User: A methionine stands out on a helix of this site, beside a stretch of strands rich in histidine. The target is an ACT domain-containing protein from Methylococcales, and the binder is an antibody Fv.

Target: MRLPIIITASSNDHLLNNIMQFFLTQKVHISNVTLHTASDATATLLLSVHITDIQQLESLLEKALHLTGIINATRKK

Starting Fv: VH: EVQLVQSGAEVKKPGESLKISCKGSGYNFAYYNVGWVRQMPGKGLEWMGFILPFVSFTNYAPSFQGQVTISADKSISTAYLQWSSLKASDTAMYYCARDIGLDFDTALESWGQGTLVTVSS VL: DIQMTQSPSSLSASVGDRVTITCRASQSIEDDLAWYQQKPGKAPKLLIYAASTLQSGVPSRFSGSGSGTDFTLTISSLQPEDFATYYCQQYYGEPQTFGQGTKVEIK

This is the structural model for those sequences.
């Protein structure tokens, strides 16, 4: 199933690269990727992930919140 | 102004290698997907895949996986499409395009002018 | 893979006509659909994204509708510069896929 994911973080290149590398190492299929920046020095990374186990994804989002500079990591409702 | 400028037309023989380029300007190159689209003579459009240059993340359509390589060099704002061994069936127009980058919308907003690749013996 | 089927594959119309082109997805793509216009020898041009959102700079005679599996591009009053080939594209899943195209010709 395709699940849209929203990650909000501090806007810097190192952090955004770390976020992408985290998801790539989790071996989930990522399809749509967009990046938005805001005037308050935050960035939003919008991912579409394809997964068969929603509870695995919820565990991955919880782990993502422990990355330095992450403000929020959620599924889009 | 967002611009994508592609390398010039190529005439090649089967078995030769080729790397064509797509240089982006007027935006932050690393943060937008660059997609590649093939159009065979007289045919429709085919999505080949994309790269997000920031992390060199690539996805390929299954029919192109292992057939081409998509890459980018952020330092010169350039994406590449590459063949190690061309076939006559690779004769086509190749477009690069940058996505629109709004929310989850990855529609292809800005297009390069195209690179015509002709492969014939 | 999500298949996109356009209808018709070609049509002939006169300036001032209302033109309707349809696109059907093999499974729900929500509203992740774009429409492109392509003239001979030129790159495609984005007309509509998110099924119904008109791209900046595109004339208001172009409109898009639909969601799920059935989508429509409408040109309310065809102009001479609108004779082209039109493509739909889904970007819901990967691979992203285009319809086969609809050629709009002058009658």
């Amino acid at each position: 199933m395709r699940l849209p994911i929203i990650i909000t973080a501090s806007s810097n290149d190192h952090l955004l690269n770390n976020i992408m590398q985290f998801f790539l190492t989790q071996k989930v299929h990522i399809s749509n990727v967009t990046l938005h920046t805001a005037s308050d020095a935050t960035a939003t990374l919008l991912l579409s992930v394809h997964i068969t186990d929603i509870q695995q994804l919820e565990s991955l989002l919880e782990k993502a919140l422990h990355l330095t500079g992450i403000i929020n990591a959620t599924r889009k409702k | 102004e967002v611009q994508l400028v592609q390398s010039g037309a190529e005439v090649k023989k089967p078995g030769e290698s080729l790397k064509i380029s797509c240089k982006g300007s007027g935006y932050n190159f690393a943060y937008y997907n660059v997609g590649w689209v093939r159009q065979m003579p007289g045919k429709g459009l085919e999505w080949m895949g994309f790269i997000l240059p920031f992390v060199s993340f690539t996805n390929y359509a299954p029919s192109f996986q292992g057939q081409v390589t998509i890459s980018a060099d952020k330092s010169i704002s350039t994406a590449y499409l590459q063949w190690s061994s061309l076939k006559a069936s690779d004769t086509a127009m190749y477009y690069c395009a940058r996505d629109i980058g709004l929310d989850f919308d990855t529609a292809l907003e800005s297009w390069g002018q195209g690179t015509l690749v002709t492969v014939s013996s | 893979d999500i298949q996109m089927t356009q209808s018709p594959s070609s049509l002939s119309a006169s300036v001032g006509d209302r033109v309707t082109i349809t696109c059907r997805a093999s499974q729900s793509i929500e509203d992740d659909l774009a429409w492109y216009q392509q003239k001979p020898g030129k790159a495609p041009k984005l007309l509509i994204y998110a099924a119904s959102t008109l791209q900046s700079g595109v004339p208001s005679r172009f409109s898009g509708s639909g969601s799920g599996t059935d989508f429509t591009l409408t040109i309310s009053s065809l102009q001479p510069e609108d004779f082209a080939t039109y493509y739909c594209q889904q970007y819901y899943g990967e691979p992203q896929t285009f319809g086969q195209g609809t050629k709009v010709e002058i009658k």

What kind of evidence do we have?

Model: All structures and binding outcomes here are computed predictions, not measurements. Numbering runs sequentially along each chain, and each candidate is built on the running best and compared with it.

User: What does VH Phe54→Tyr do?

Model: It scores above the starting design and becomes the running best. The start has no reliable pose, whereas Tyr54 in CDR-H2 lies against target Asp13, Leu16 and Leu35 and hydrogen-bonds to Asp13. A ring with a hydroxyl plausibly suits this partly greasy, partly polar patch.

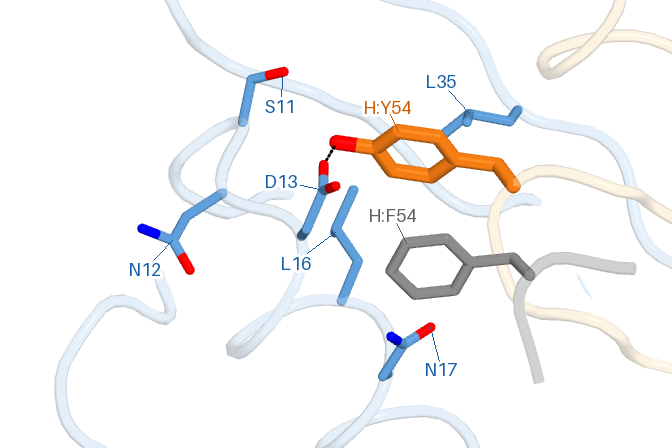
VH Phe54→Tyr near target Asp13, Leu16 and Leu35, with the old side chain gray, the new one orange and target residues blue. Throughout, dashed lines are the polar contacts of just the one model drawn; only those that persist from model to model count as bonds in the text.

User: And VL Pro95→Tyr?

Model: This is a far better predicted binder, so it is kept. Proline at this CDR-L3 position has no stable contact, but tyrosine reaches target His29. Elsewhere, VH Asp103 gains a hydrogen bond to target His36, while VL Glu94 loses one to His29, so the benefit may involve a wider resettling.

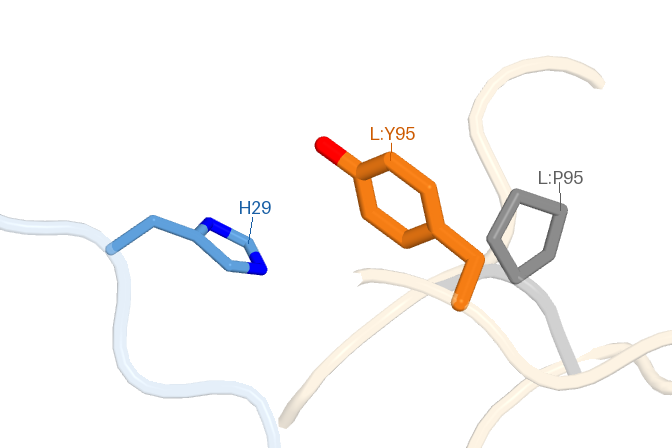
VL Pro95→Tyr with target His29.

User: How about VH Phe50→Pro/Phe57→Leu?

Model: It scores far below the running best. In CDR-H2, Leu57 keeps target Met20 and Val33 but loses Leu24 and Ile30. Pro50 only grazes target Ser31, where phenylalanine covers Ser31 and Asn32. Thinner hydrophobic coverage or a backbone strained by proline could be responsible.

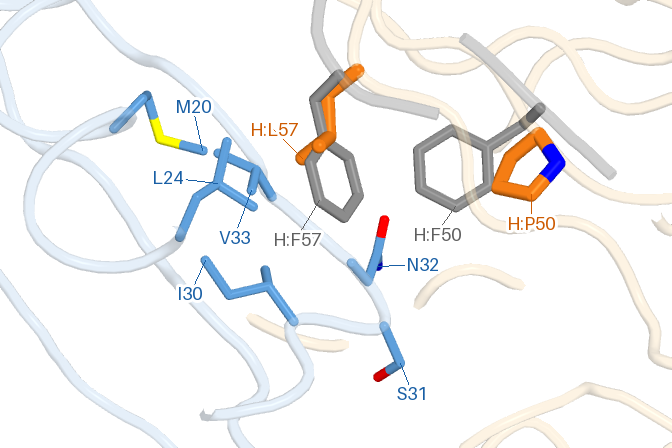
VH Phe50→Pro/Phe57→Leu with target Met20, Leu24 and Ile30 through Val33.

User: What happens with VH Leu52→Tyr?

Model: It is predicted to be very harmful. Tyrosine retains leucine's contact with target Val33 and adds a hydrogen bond to the Leu35 backbone. However, VH Phe50 loses target Asn32, and VH Asn59 loses its bond to the Ser31 backbone. The larger ring probably displaces its CDR-H2 neighbours.

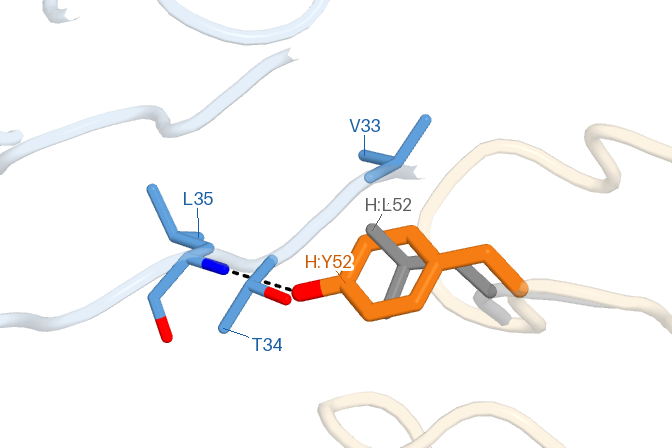
VH Leu52→Tyr beside target Val33, Thr34 and Leu35.

User: What about VH Thr106→Pro/VL Glu94→Arg?

Model: The pair is predicted to boost binding greatly and is carried forward. Local contacts stay the same: VH position 106 meets target Asn32, and VL position 94 meets His29 and His50, with a backbone hydrogen bond to His29.

Farther away, VH Tyr54 switches its hydrogen bond from target Asp13 to the Ser11 backbone, VH Lys74 forms a salt bridge with Asp13, and the VH Val55 backbone bonds to Asn17. Proline may stiffen CDR-H3, or removing glutamate may help, but neither change can claim the credit alone.

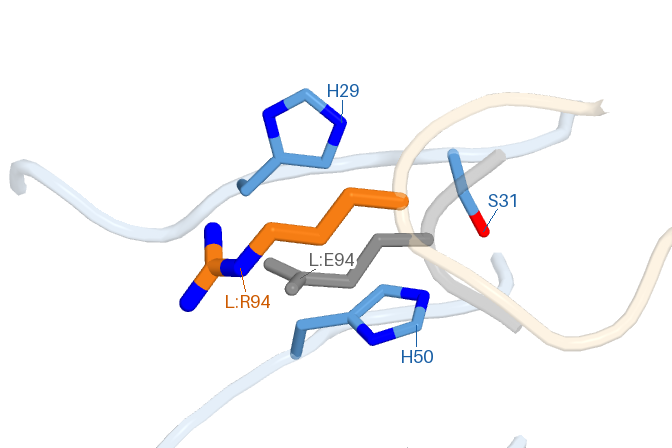
VL Glu94→Arg with target His29, Ser31 and His50.

User: How does VH Val55→Ile/Asn59→Arg fare?

Model: It is a poorer predicted binder. Ile55 keeps valine's contacts with target Leu16, Asn17 and Met20 and adds Asp13. Arg59 trades asparagine's hydrogen bonds to target His29 and the Ser31 backbone for a bond to the Ile30 backbone. Either larger side chain could be the poorer fit.

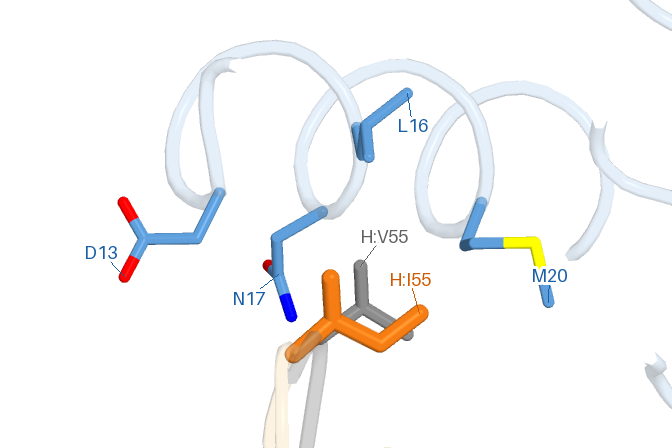
VH Val55→Ile against target Asp13, Leu16, Asn17 and Met20.

User: And VH Leu102→Phe/VL Tyr92→Arg?

Model: It scores about level, so the running best stays. Phe102, like leucine, only brushes target Thr34, and now His36 too. Arg92 still lies against target Arg2 but brings like charges together. VH Asp103 gains a salt bridge with target Lys76 as VH Lys74 loses its own with Asp13, so gains and losses may cancel.

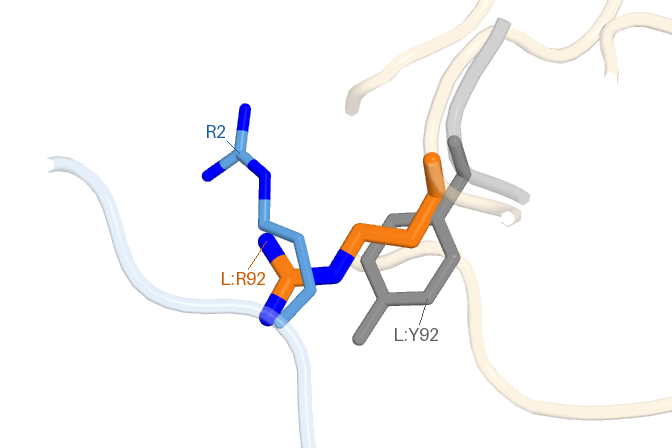
VL Tyr92→Arg next to target Arg2.

User: What comes of VH Phe50→Ser/VL Arg94→Lys?

Model: The pair is predicted to be harmless, with no gain worth keeping. Lys94 reproduces arginine's contacts, while Ser50 lets go of target Ser31 and Asn32. The ring at VH 50 thus looks dispensable here, which suggests that the earlier Pro50/Leu57 penalty comes from proline itself or from losing Phe57.

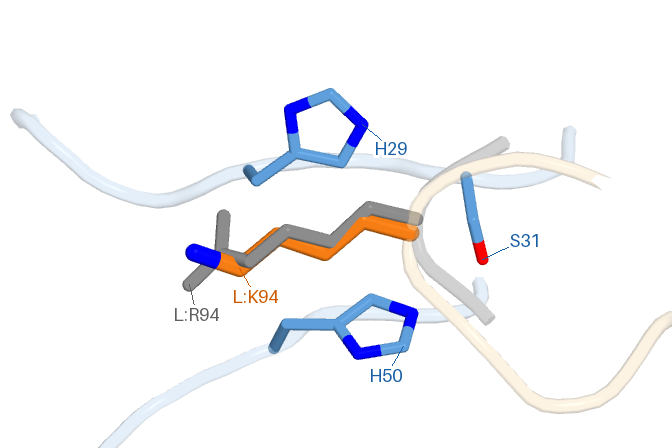
VL Arg94→Lys with target His29, Ser31 and His50.

User: And VL Arg94→Asn on its own?

Model: Predicted binding is essentially unchanged, and arginine stays. Asparagine keeps the backbone bond to target His29 and the contact with both histidines, adding a hydrogen bond to His50. Positive charge appears unnecessary here.

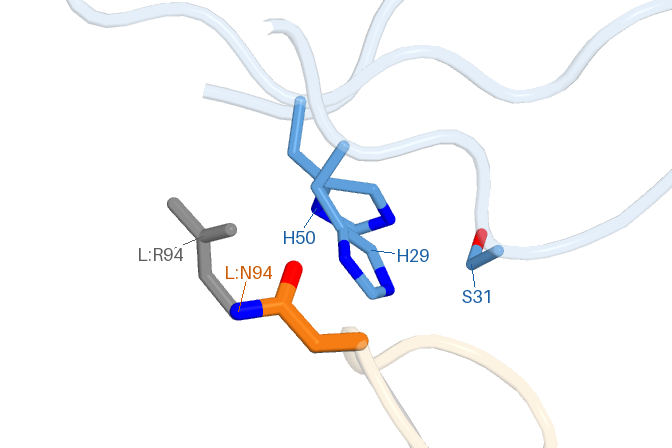
VL Arg94→Asn with target His29, Ser31 and His50.

User: What does VH Tyr54→Trp/Val55→Ile give?

Model: This candidate is expected to be a weaker binder. Trp54 hydrogen-bonds to target Asp13 in place of the Ser11 backbone, and the VH Lys74 salt bridge disappears. Ile55 keeps Met20 but loses Leu16 and Asn17. The added bulk may fit the helix badly. Both candidates containing Ile55 fall behind, though neither isolates it.

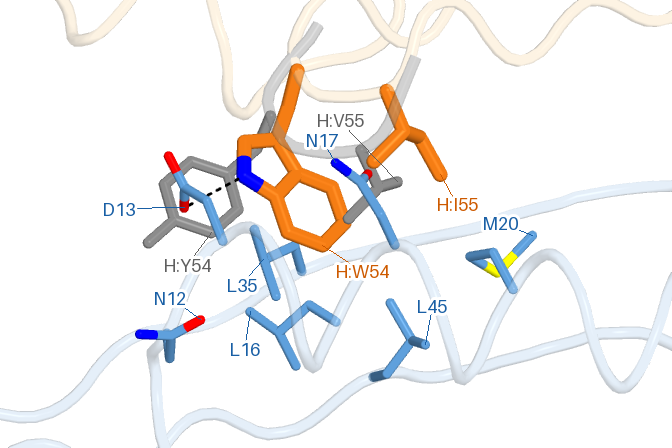
VH Tyr54→Trp/Val55→Ile near target Asp13, Leu16, Asn17, Met20 and Leu35.

User: How about VL Gly93→Thr?

Model: It is predicted to diminish binding sharply. Glycine only skims target Ser31 and His50, yet with threonine the complex has no dependable pose. CDR-L3 may need glycine's small size or its unusual backbone angles.

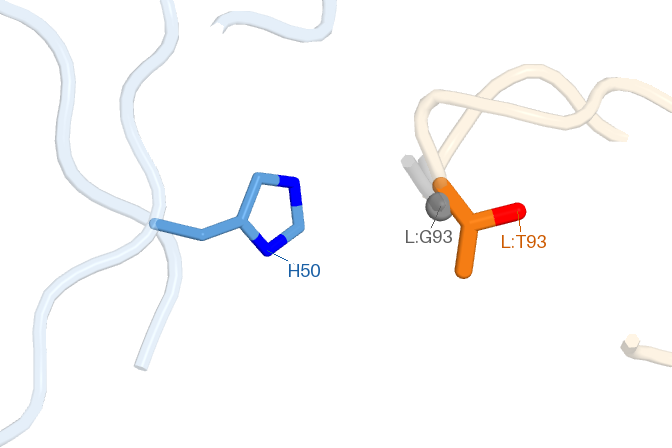
VL Gly93→Thr with target His50.

User: And VH Leu102→Phe/VL Tyr95→Trp?

Model: The prediction hardly moves, and neither change is kept. Phe102 again sits lightly by target Thr34 and His36. Trp95 loses tyrosine's contact with His29, while the VL Gly93 backbone gains a bond to His50. The earlier gain from Tyr95 may therefore owe something to replacing proline.

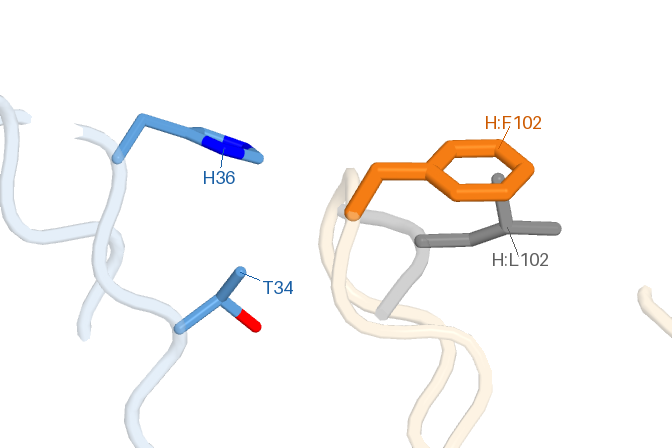
VH Leu102→Phe near target Thr34 and His36.

User: What about VH Phe104→Gln?

Model: It is predicted to be neutral and is not adopted. Phenylalanine in CDR-H3 rests on target Pro4, Leu46 and Lys76, while glutamine retains only Leu46. That packing seems to contribute little.

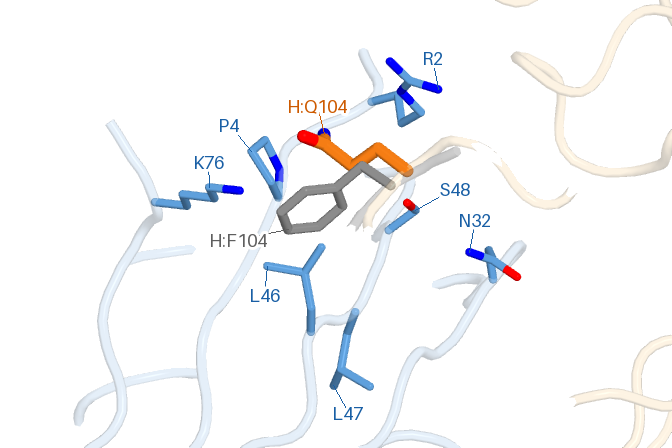
VH Phe104→Gln near target Pro4, Leu46 and Lys76.

User: And VH Leu102→His/Phe104→Asn?

Model: This scores alongside the running best without replacing it. His102 stays as marginal to target Thr34 as leucine is, and Asn104 loses Pro4 and just grazes Leu46 and Lys76. Both positions appear to accept polar residues.

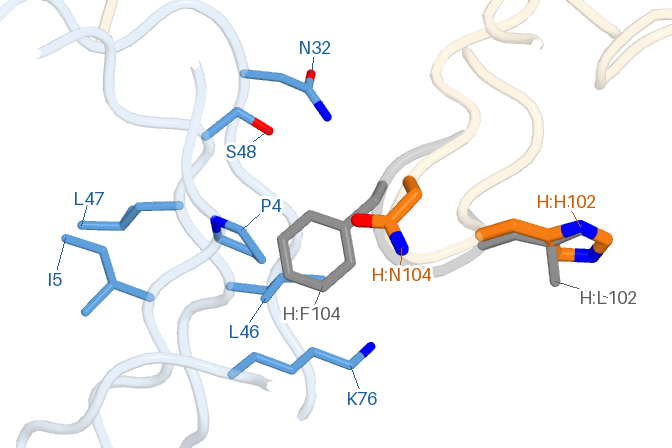
VH Leu102→His/Phe104→Asn with target Pro4, Leu46 and Lys76.

User: What does VH Asp105→Glu/VL Tyr91→His do?

Model: It is a better predicted binder and becomes the running best. Neither acidic residue at VH 105 holds a lasting target contact, and His91 makes only a glancing one with target Arg2, where tyrosine has none. These contacts do not explain the gain.

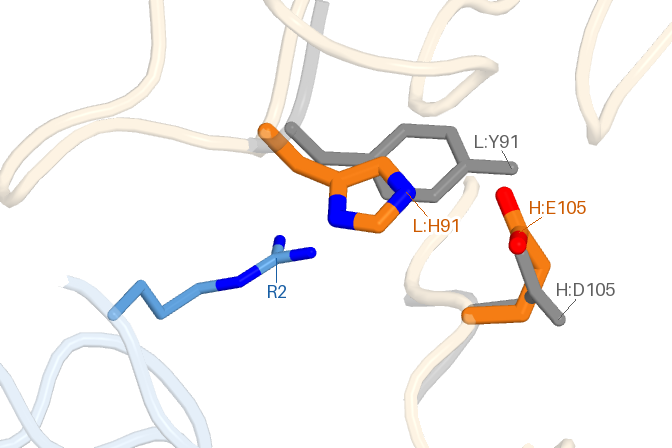
VH Asp105→Glu/VL Tyr91→His with target Arg2.

User: How does VL Asp32→Tyr turn out?

Model: It scores below the running best. Aspartate in CDR-L1 forms a salt bridge with target Arg2. Tyrosine substitutes a hydrogen bond and packing, and VL Glu30 loses its salt bridge to Arg2 as well. Charge pairing probably serves this arginine better.

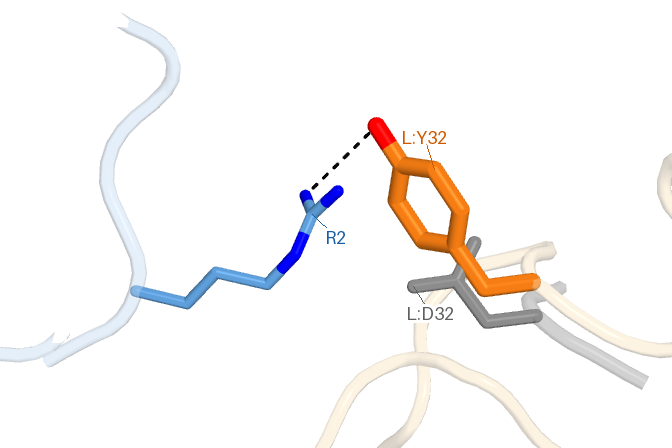
VL Asp32→Tyr beside target Arg2.

User: And VH Phe104→Tyr/VL Tyr92→Phe?

Model: Predicted binding stays about the same, and so does the running best. Tyr104 keeps phenylalanine's packing and adds hydrogen bonds to the target Ile5 backbone and, through its own backbone, to Thr34. Phe92 meets target Arg2 as tyrosine does, while VH Asn59 loses its bond to His29. The new bonds bring no net benefit.

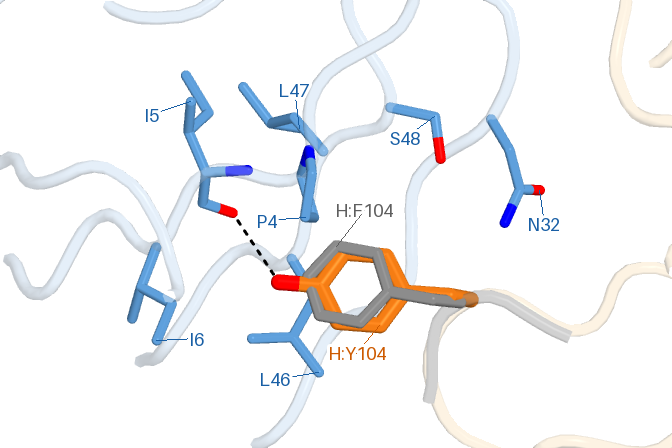
VH Phe104→Tyr near target Pro4, Ile5, Leu46 and Leu47.

User: Which design is best overall?

Model: It is the one carrying VH Phe54→Tyr/Asp105→Glu/Thr106→Pro and VL Tyr91→His/Glu94→Arg/Pro95→Tyr. It scores far above the start and has a confidently predicted interface.

Final Fv: VH: EVQLVQSGAEVKKPGESLKISCKGSGYNFAYYNVGWVRQMPGKGLEWMGFILPYVSFTNYAPSFQGQVTISADKSISTAYLQWSSLKASDTAMYYCARDIGLDFEPALESWGQGTLVTVSS VL: DIQMTQSPSSLSASVGDRVTITCRASQSIEDDLAWYQQKPGKAPKLLIYAASTLQSGVPSRFSGSGSGTDFTLTISSLQPEDFATYYCQQHYGRYQTFGQGTKVEIK

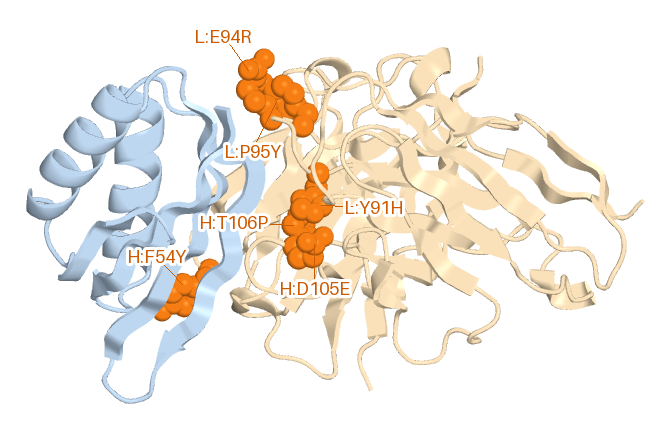
The whole final complex, with the target pale blue, the binder pale orange and side chains that differ from the start as orange spheres.

User: So what does this target want from a binder?

Model: The predictions favor a closely fitted CDR-H2. VH Tyr54 offers a ring and hydroxyl to the patch around target Ser11, Asp13 and Leu35. Compact hydrophobic residues, VH Leu52 and Val55, meet target Val33 and the helix, and aromatic VH Phe57 spans Met20, Leu24, Ile30 and Val33. VH Asn59 supplies short polar links to target His29 and Ser31.

At the edges, they favor opposite charges, with VL Glu30 and Asp32 at target Arg2 and VH Lys74 at Asp13. Near target His29, CDR-L3 does well with Gly93, arginine, lysine or asparagine at 94, and an aromatic residue at 95. VH Pro106, VH Glu105 and VL His91 are supported only as members of pairs, while VH 102, VH 104 and VL 92 look tolerant.

The predictions argue against extra bulk at VH 52, threonine at VL 93 and tyrosine in place of the acid at VL 32. From paired changes, they also disfavor larger residues at VH 54, 55 and 59, and Pro50 with Leu57. An added hydrogen bond is no guarantee of better predicted binding, especially when neighbouring contacts are lost.